# Tuning a minibinder against ribosomal protein uS10

The target was small ribosomal subunit protein uS10, from Bacteria candidate phyla.

Target sequence: MFLHSCICSLQFMPKGRIRVRLKAYDARIIDACCQQILDTAIRTGAKVIGPVPLPTDKQHFNVARSPFTDKDSREDFMIKTHKRLIDIVEPTDKTIDQLMHLELPAGVDIEIKM

Starting binder: SRYIERLRAAEEAEEMIRVLREIKRDIPELAGTAEMVIDAAKEEPDSDEVRALRRYAIKALREAEAANG

The predicted pose of the binder on its target:
């Protein structure tokens, strides 16, 4: 007879949350992208949490100079990857559709997890 | 608040998750924030992301206390 497996299937609801992780080399660009995502989610009736500033990844490169320069000379480069995290709570179908068609600034890498 | 002190003192993800579950239960306006940190802690308990999210949750608690004061 009908019991736990039917109830579990009907009650199996996803948390209703979309996690958006953003990465960019330019903090101004990533902040603008965050604002677009936040505005879109709010306009479609979803609740948002964030943007949470995650630790900036820093990569140091020590590259050999050209063979025509001082042998002991080195160039040190640092690349910063800024990161943000946004959770969208209880997104509607409209929220998901609008996010999929959102025009994003160049230079932002976005990962979406459902 | 006592939640802020407990979050700062938590050395293990399980302890932090327990505090966050209490926050989720007791402070409805912070339930979403608490869930965000809990889910991150379950996935990668010792990541820099979890540490940043803990600081974010503390900030949210302080702001909630200021609004009530």
């Amino acid at each position: 007879m009908f019991l736990h497996s039917c109830i579990c299937s009907l009650q199996f609801m996803p948390k209703g949350r979309i996690r958006v992780r953003l990465k960019a080399y330019d903090a101004r660009i990533i902040d603008a992208c965050c604002q677009q995502i936040l505005d879109t989610a709010i306009r479609t009736g979803a609740k948002v949490i964030g943007p949470v500033p995650l630790p900036t990844d820093k990569q140091h490169f020590n590259v050999a100079r050209s063979p025509f320069t001082d042998k002991d000379s080195r160039e040190d480069f640092m690349i910063k990857t800024h990161k943000r995290l946004i959770d969208i709570v209880e997104p509607t179908d409209k929220t998901i559709d609008q996010l999929m068609h959102l025009e994003l600034p160049a230079g932002v890498d976005i990962e979406i997890k459902m | 608040s006592r939640y802020i002190e407990r979050l700062r003192a938590a050395e293990e993800a399980e302890e932090m998750i327990r505090v966050l579950r209490e926050i989720k239960r007791d402070i409805p306006e912070l339930a979403g924030t608490a869930e965000m940190v809990i889910d991150a802690a379950k996935e990668e308990p010792d990541s820099d992301e979890v540490r940043a999210l803990r600081r974010y949750a503390i900030k949210a608690l302080r702001e909630a206390e200021a609004a009530n004061g």

Every structure and every effect on binding described here was predicted computationally rather than measured.

## Design 1

We begin with two binder swaps, Ala41→Val and Tyr56→Phe. Ala41 had no steady contact, while Tyr56 lay against target Val52 and hydrogen-bonded to the Gly50 backbone.

The pair was predicted to stabilize the complex, and this design became the parent sequence. Phe56 covered target Ile49, Gly50 and Val52, and binder Glu43 gained a salt bridge to target Arg19. A nonpolar ring may have suited that hydrophobic patch, although the swaps were not tested separately.

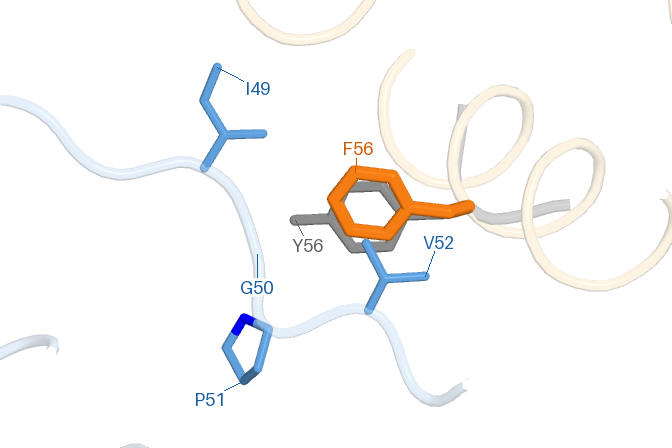
Tyr56→Phe beside target Ile49, Gly50 and Val52, with the old side chain gray, the new one orange and target residues blue. Dashes in these pictures mark polar contacts in a single prediction; the text follows the consensus of the predictions, so the two can differ.

## Design 2

Next came Gly32→Asp in helix 3, where glycine had only grazed target Ile49.

This swap was computed to be favorable and was kept. Asp32 formed a salt bridge with target Lys47 and rested against Ile49 and Val89. It probably helped by filling empty space with a complementary charge.

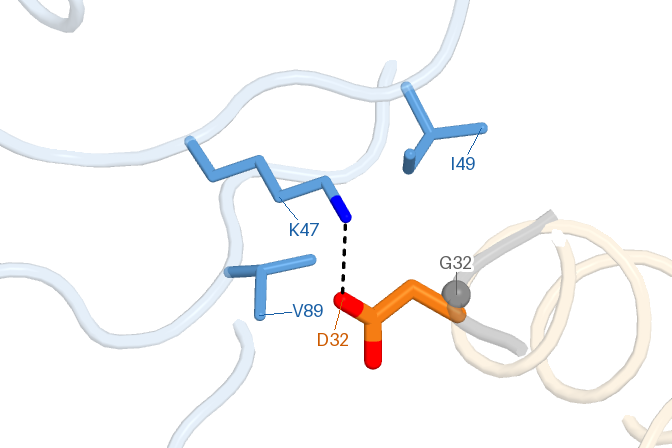
Gly32→Asp with target Lys47, Ile49 and Val89.

## Design 3

Glu43→Gln was paired with Leu53→Gln. Glu43 had formed salt bridges with target Arg19 and Arg21, and Leu53 had brushed target Val52 and Leu85.

The prediction was strongly unfavorable, so the parent sequence stood. Gln43 hydrogen-bonded to target Arg21 and Gln53 to the target's Pro53 backbone, but the binder shifted and its Asp32 left target Lys47. Neutral hydrogen bonds apparently could not replace the lost charge pairs.

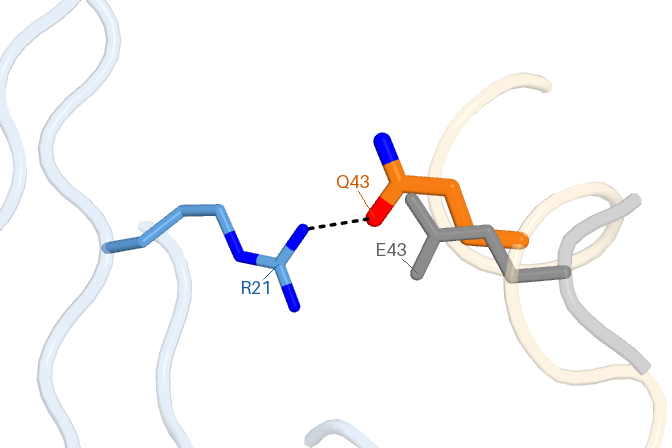
Glu43→Gln near target Arg21, with the old binder laid onto the new pose.

## Design 4

Thr33→Ile and Ala40→Lys both fell in helix 3. Thr33 had leaned on target Ile49, and Ala40 had just reached target Arg19 and Leu85.

Together they were predicted to destabilize the complex greatly. Ile33 kept the same partner, but Lys40 sat near target Arg21, and binder Met36 lost its hold on target Arg19 and Val52. Repulsion between positive charges was a plausible cause.

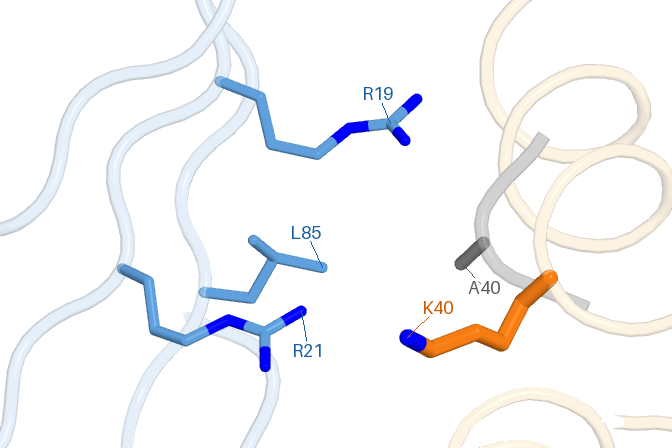
Ala40→Lys among target Arg19, Arg21 and Leu85.

## Design 5

Here the swaps were Leu30→Met, Val41→Ile and Glu49→Thr. Only Glu49 had steady contacts, pairing with target Arg21 and lying against Leu54.

The combination was computed to be favorable, and all three entered the parent sequence. Thr49 hardly reached the target, while binder Glu44 took up a salt bridge to Arg21. Perhaps Glu44 was the better-placed partner, though the other swaps may have contributed.

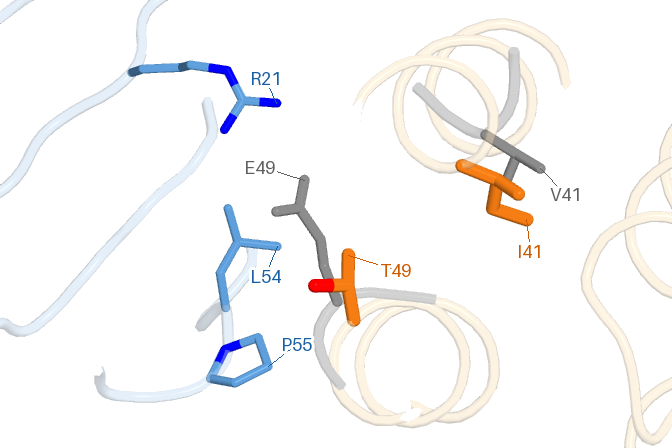
Glu49→Thr and Val41→Ile, with target Arg21, Leu54 and Pro55.

## Design 6

Now consider Asp32→Ser, Glu35→Asp and Ala52→Gly. On the target, the first position had contacted Lys47 and Val89, the second Arg17 and the third Pro55.

A large destabilization was predicted. All three replacements made faint contact at most, and the Lys47 salt bridge disappeared. That loss probably mattered, and glycine may also have loosened helix 4.

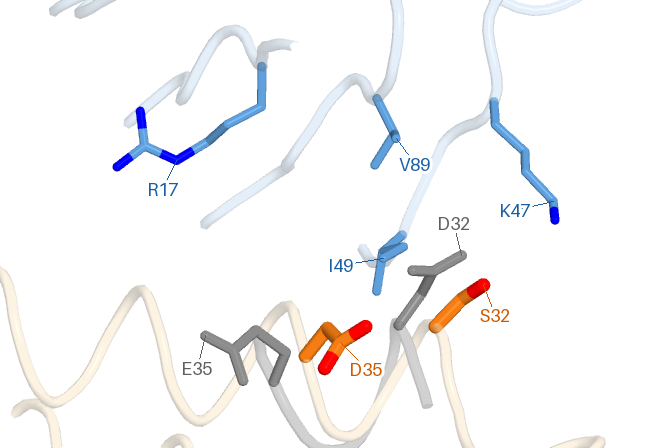
Asp32→Ser and Glu35→Asp, with target Arg17, Lys47, Ile49 and Val89.

## Design 7

This design combined Met36→Lys, Asp39→Trp and Asp48→Val. Met36 had nestled among target Ile49, Val52, Leu85 and Asp87, its backbone hydrogen-bonded to Arg19. Asp39 had paired with target Arg17, and Asp48 had touched target Pro55.

The result was computed to be highly unfavorable, and the binder could not be placed reliably. Putting charge into a largely hydrophobic patch while removing a salt bridge may have been responsible.

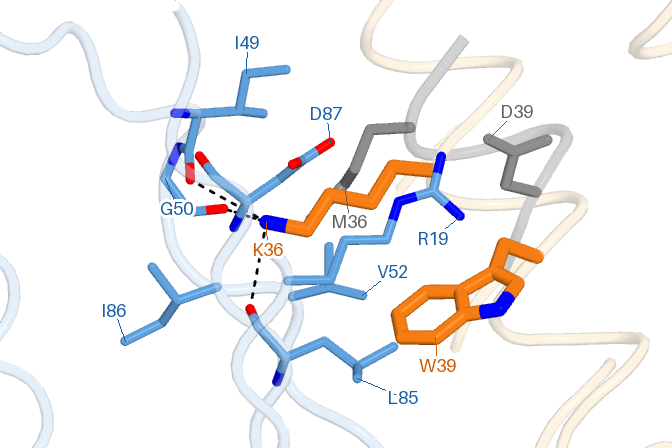
Met36→Lys and Asp39→Trp, with target Arg19, Ile49, Val52, Leu85 and Asp87.

## Design 8

Lys24→Arg and Ile41→Ala, at positions without steady contacts, accompanied Phe56→Tyr. Phe56 had covered target Ile49, Gly50 and Val52.

Predicted stability was essentially unchanged, and the parent sequence stayed. Tyr56 gained a hydrogen bond to the target's Gly50 backbone but gave up Ile49. Either the trade was roughly even here, or the companion swaps masked a cost.

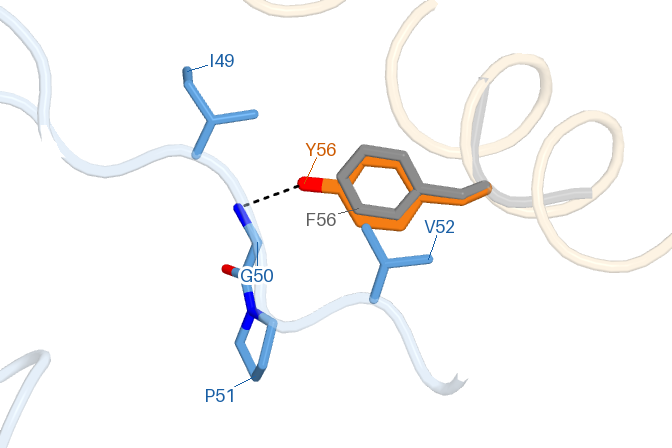
Phe56→Tyr against target Ile49, Gly50 and Val52.

## Design 9

Then came Glu43→Asp and Asp48→Tyr. Glu43 had bridged to target Arg19, Arg21 and Lys113, while Asp48 had rested on target Pro55.

These swaps were predicted to destabilize the complex. Tyr48 still met Pro55, but Asp43 no longer reached Arg21. Aspartate is one carbon shorter than glutamate, so length may have mattered as well as charge.

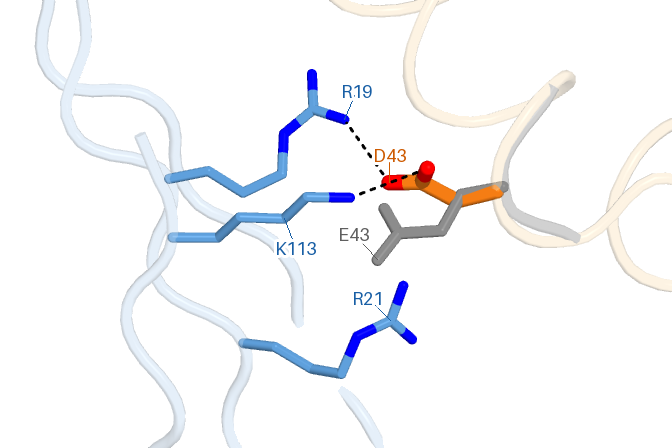
Glu43→Asp facing target Arg19, Arg21 and Lys113.

## Design 10

Glu35→Ser, Ala52→Ser and Leu53→Ala arrived together. Glu35 had touched target Arg17, Ala52 had met target Pro55, and Leu53 had skimmed target Val52 and Leu54.

The computed effect was very unfavorable. No dependable binding arrangement emerged, so we can only suspect that helix 4 had lost too much nonpolar surface.

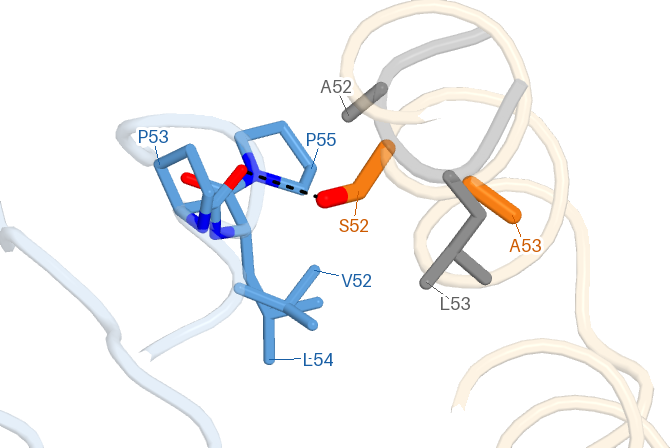
Ala52→Ser and Leu53→Ala along the target loop from Val52 to Pro55.

## Design 11

The next swaps were Asp32→Arg, Met36→Ile and Glu44→Val. Asp32 had paired with target Lys47, and Glu44 with target Arg21 and Lys83. Met36 had occupied the patch around target Ile49 and Leu85.

This set was predicted to destabilize the complex severely, leaving no trustworthy placement. Removing two acids and adding an arginine opposite a basic surface was a likely cause, and branched isoleucine may also have fitted poorly.

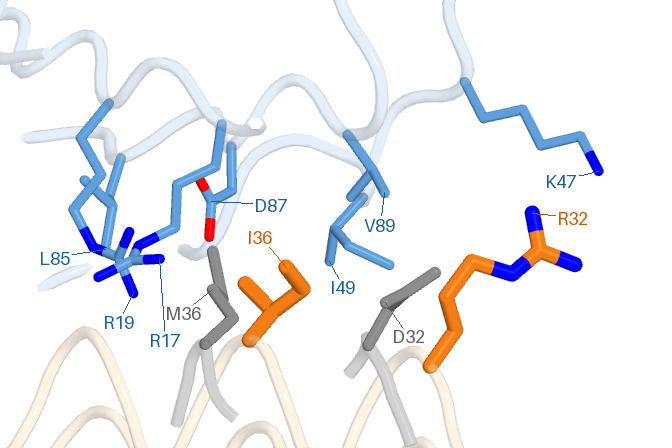
Met36→Ile and Asp32→Arg, with target Lys47, Ile49, Leu85 and Val89.

## Design 12

Glu15→Ala and Asp46→Gly were tried with Phe56→Tyr. Of the old residues, only Phe56 had steadily engaged the target, at Ile49, Gly50 and Val52.

The calculation came out unfavorable. Tyr56 again exchanged Ile49 packing for a hydrogen bond to Gly50. The same exchange had occurred in design 8, so contacts alone did not explain the decline.

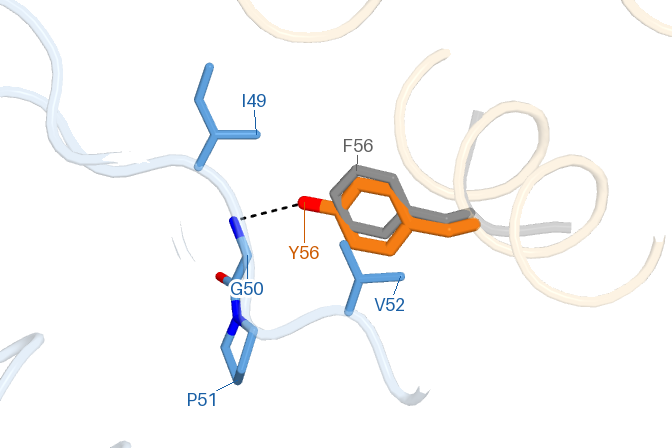
Phe56→Tyr beside the target stretch from Ile49 to Val52.

## Design 13

Arg8→Met changed a residue with no steady target partner, and Asp48→Pro changed one that had lain against target Pro55.

The pair was computed to be about neutral and was not kept. Pro48 preserved the contact, suggesting that this position did not need a charge.

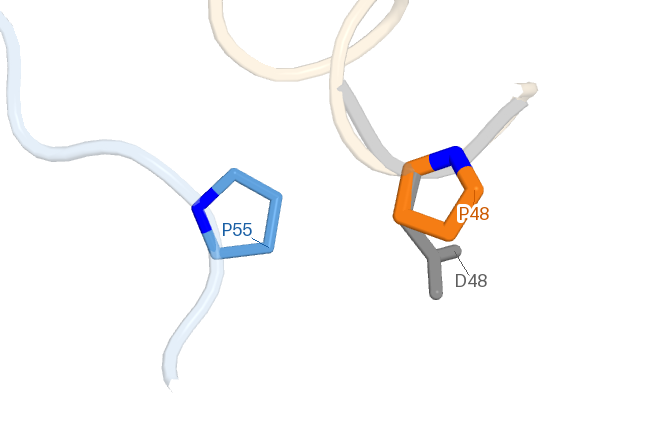
Asp48→Pro next to target Pro55.

## Design 14

Ala64→Val and Gly69→Gln altered the binder's C-terminal end, where neither residue had made lasting contact with the target.

They were predicted to stabilize the complex, and both joined the parent sequence. The new residues made no steady contacts either, so the interface offered no explanation. An effect on the binder's own fold was possible.

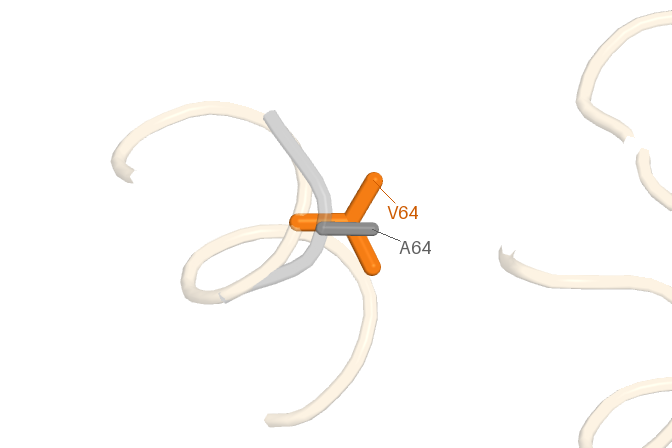
Ala64→Val, with no target residue close enough to be drawn.

## Design 15

Thr49→Glu and Phe56→Tyr restored two starting residues. Thr49 had lightly touched target Leu54 and Pro55, and Phe56 had spanned target Ile49, Gly50 and Val52.

Going back was computed to be unfavorable. Glu49 reclaimed target Arg21 as binder Glu44 lost it, and Tyr56 bonded to Gly50 but left Ile49. Either exchange could have carried the cost.

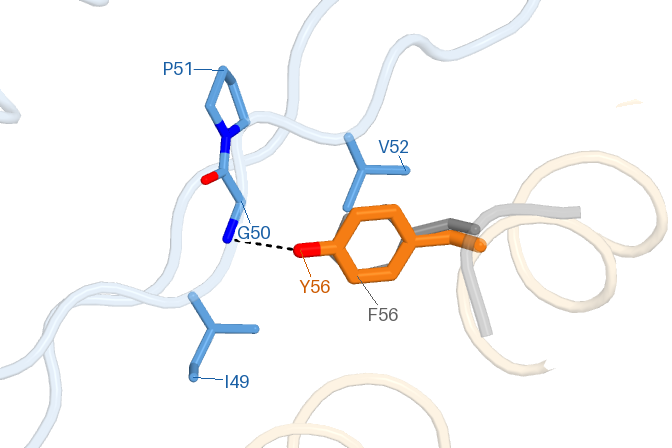
Phe56→Tyr with target Ile49, Gly50, Pro51 and Val52.

## Design 16

Thr49→Glu appeared again, now with Ala60→Arg. Thr49 had only grazed target Leu54 and Pro55, and Ala60 had no steady partner.

The complex was predicted to be destabilized. Arg60 made no steady contact, and Glu49 again displaced binder Glu44 from target Arg21. Alongside designs 5 and 15, this suggested that the two acids competed for one arginine, although position 49 was never changed alone.

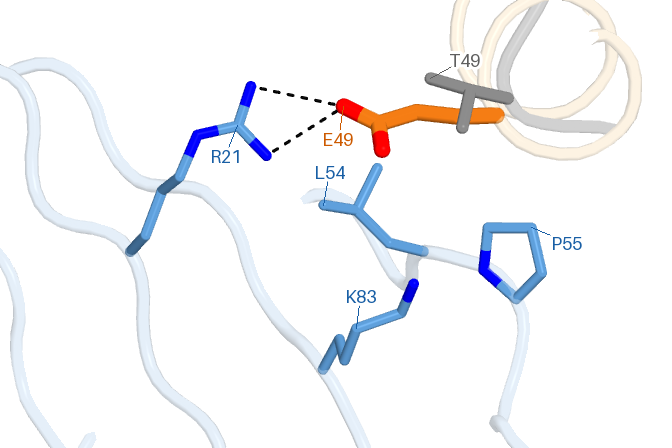
Thr49→Glu near target Arg21, Leu54, Pro55 and Lys83.

## Design 17

Back in helix 3, the swaps were Glu35→Asp and Met36→Tyr. Glu35 had brushed target Arg17, and Met36 had sat among target Ile49, Val52, Leu85 and Asp87.

This design was computed to be unfavorable. Tyr36 kept those contacts and even added hydrogen bonds to the target backbone. However, binder Thr33, Glu43 and Ala52 lost target Ile49, Lys113 and Pro55, respectively. The bulky ring may have gained its contacts at its neighbors' expense.

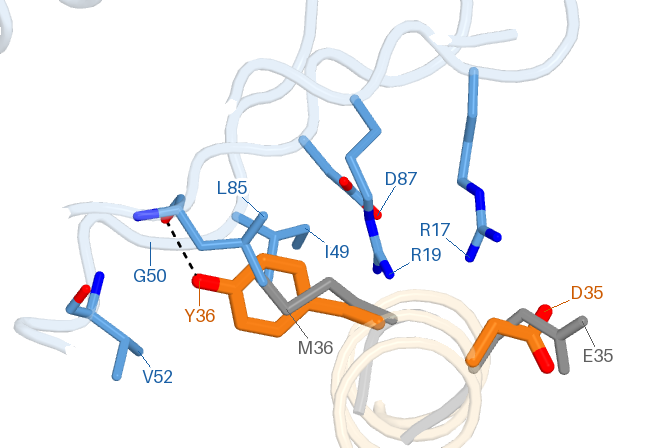
Met36→Tyr and Glu35→Asp, with target Arg17, Arg19, Ile49, Val52 and Leu85.

## Design 18

Glu35→Tyr came with Phe56→His. Glu35 had made only glancing contact with target Arg17, whereas Phe56 had lain across target Ile49, Gly50 and Val52.

The prediction was a less stable complex. His56 retained only Val52, and Tyr35 settled against Arg17, which lost its salt bridge to binder Asp39. Both that loss and the smaller, more polar ring at 56 could have contributed.

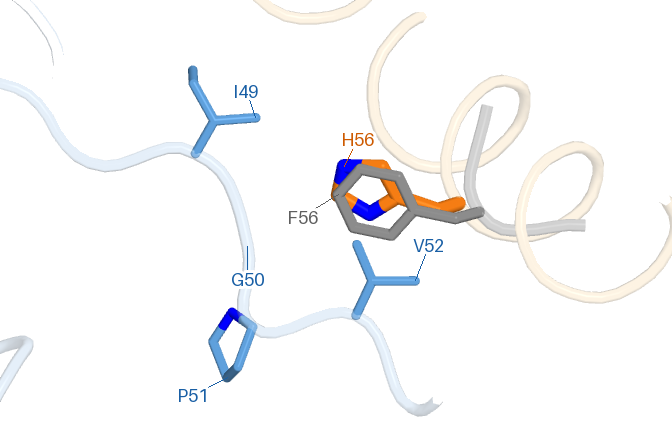
Phe56→His beside target Ile49, Gly50 and Val52.

## Design 19

This design carried Asp32→Glu, Glu44→Lys and Leu53→Arg. Asp32 had paired with target Lys47 and Glu44 with target Arg21, while Leu53 had skirted target Val52 and Leu54.

The swaps were computed to be strongly unfavorable, and the binder's position became uncertain. Two new positive charges facing a basic surface offered the simplest explanation, so Glu32 could not be judged by itself.

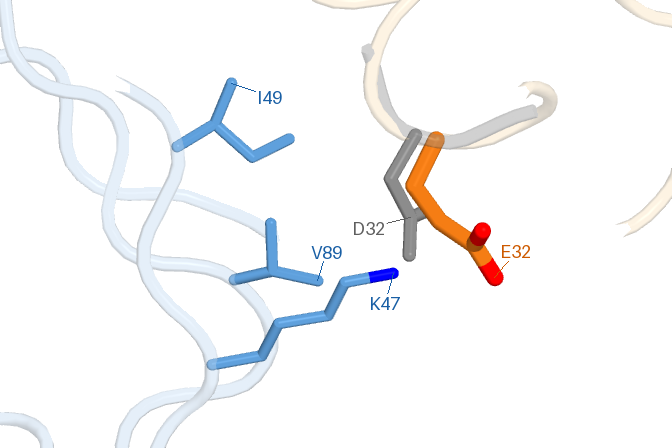
Asp32→Glu near target Lys47, Ile49 and Val89, with the variant laid onto the earlier design's pose.

## What the predictions favored

Design 14 was the best overall, with a confidently modelled interface and predicted binding far more favorable than at the start. It carried Leu30→Met, Gly32→Asp, Ala41→Ile, Glu49→Thr, Tyr56→Phe, Ala64→Val and Gly69→Gln.

Final binder: SRYIERLRAAEEAEEMIRVLREIKRDIPEMADTAEMVIDAIKEEPDSDTVRALRRFAIKALREVEAANQ

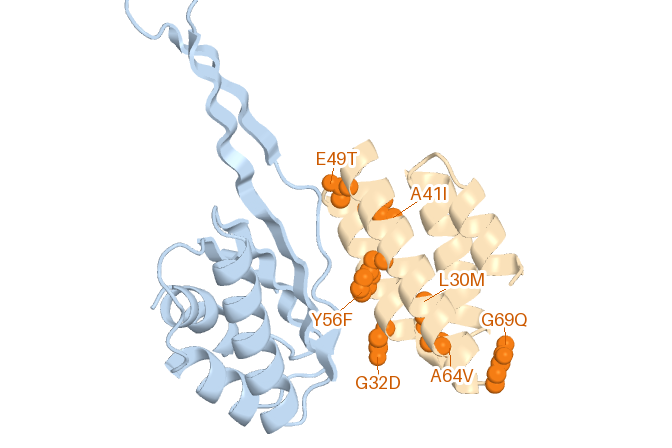
The final complex, with the target pale blue, the binder pale orange and side chains that differ from the start as orange spheres.

So what did this target want? The predictions favored a nonpolar center, with flexible Met36 on target Ile49, Val52 and Leu85, and aromatic Phe56 alongside. Binder Thr33 added contact with target Ile49, and binder positions 48 and 52 rested on target Pro55.

Around that center, they favored acids. Binder Asp32 paired with target Lys47, Asp39 with target Arg17, Glu44 with target Arg21, and the long Glu43 with target Arg19, Arg21 and Lys113. Only the benefit of Asp32 was isolated by a single swap.

With that caution, the predictions argued against positive charges on the binder's contact face, a shorter or neutral side chain at 43, and a competing acid at 49. They also disfavored designs that replaced Met36, put histidine at 56, or stripped nonpolar surface from positions 52 and 53.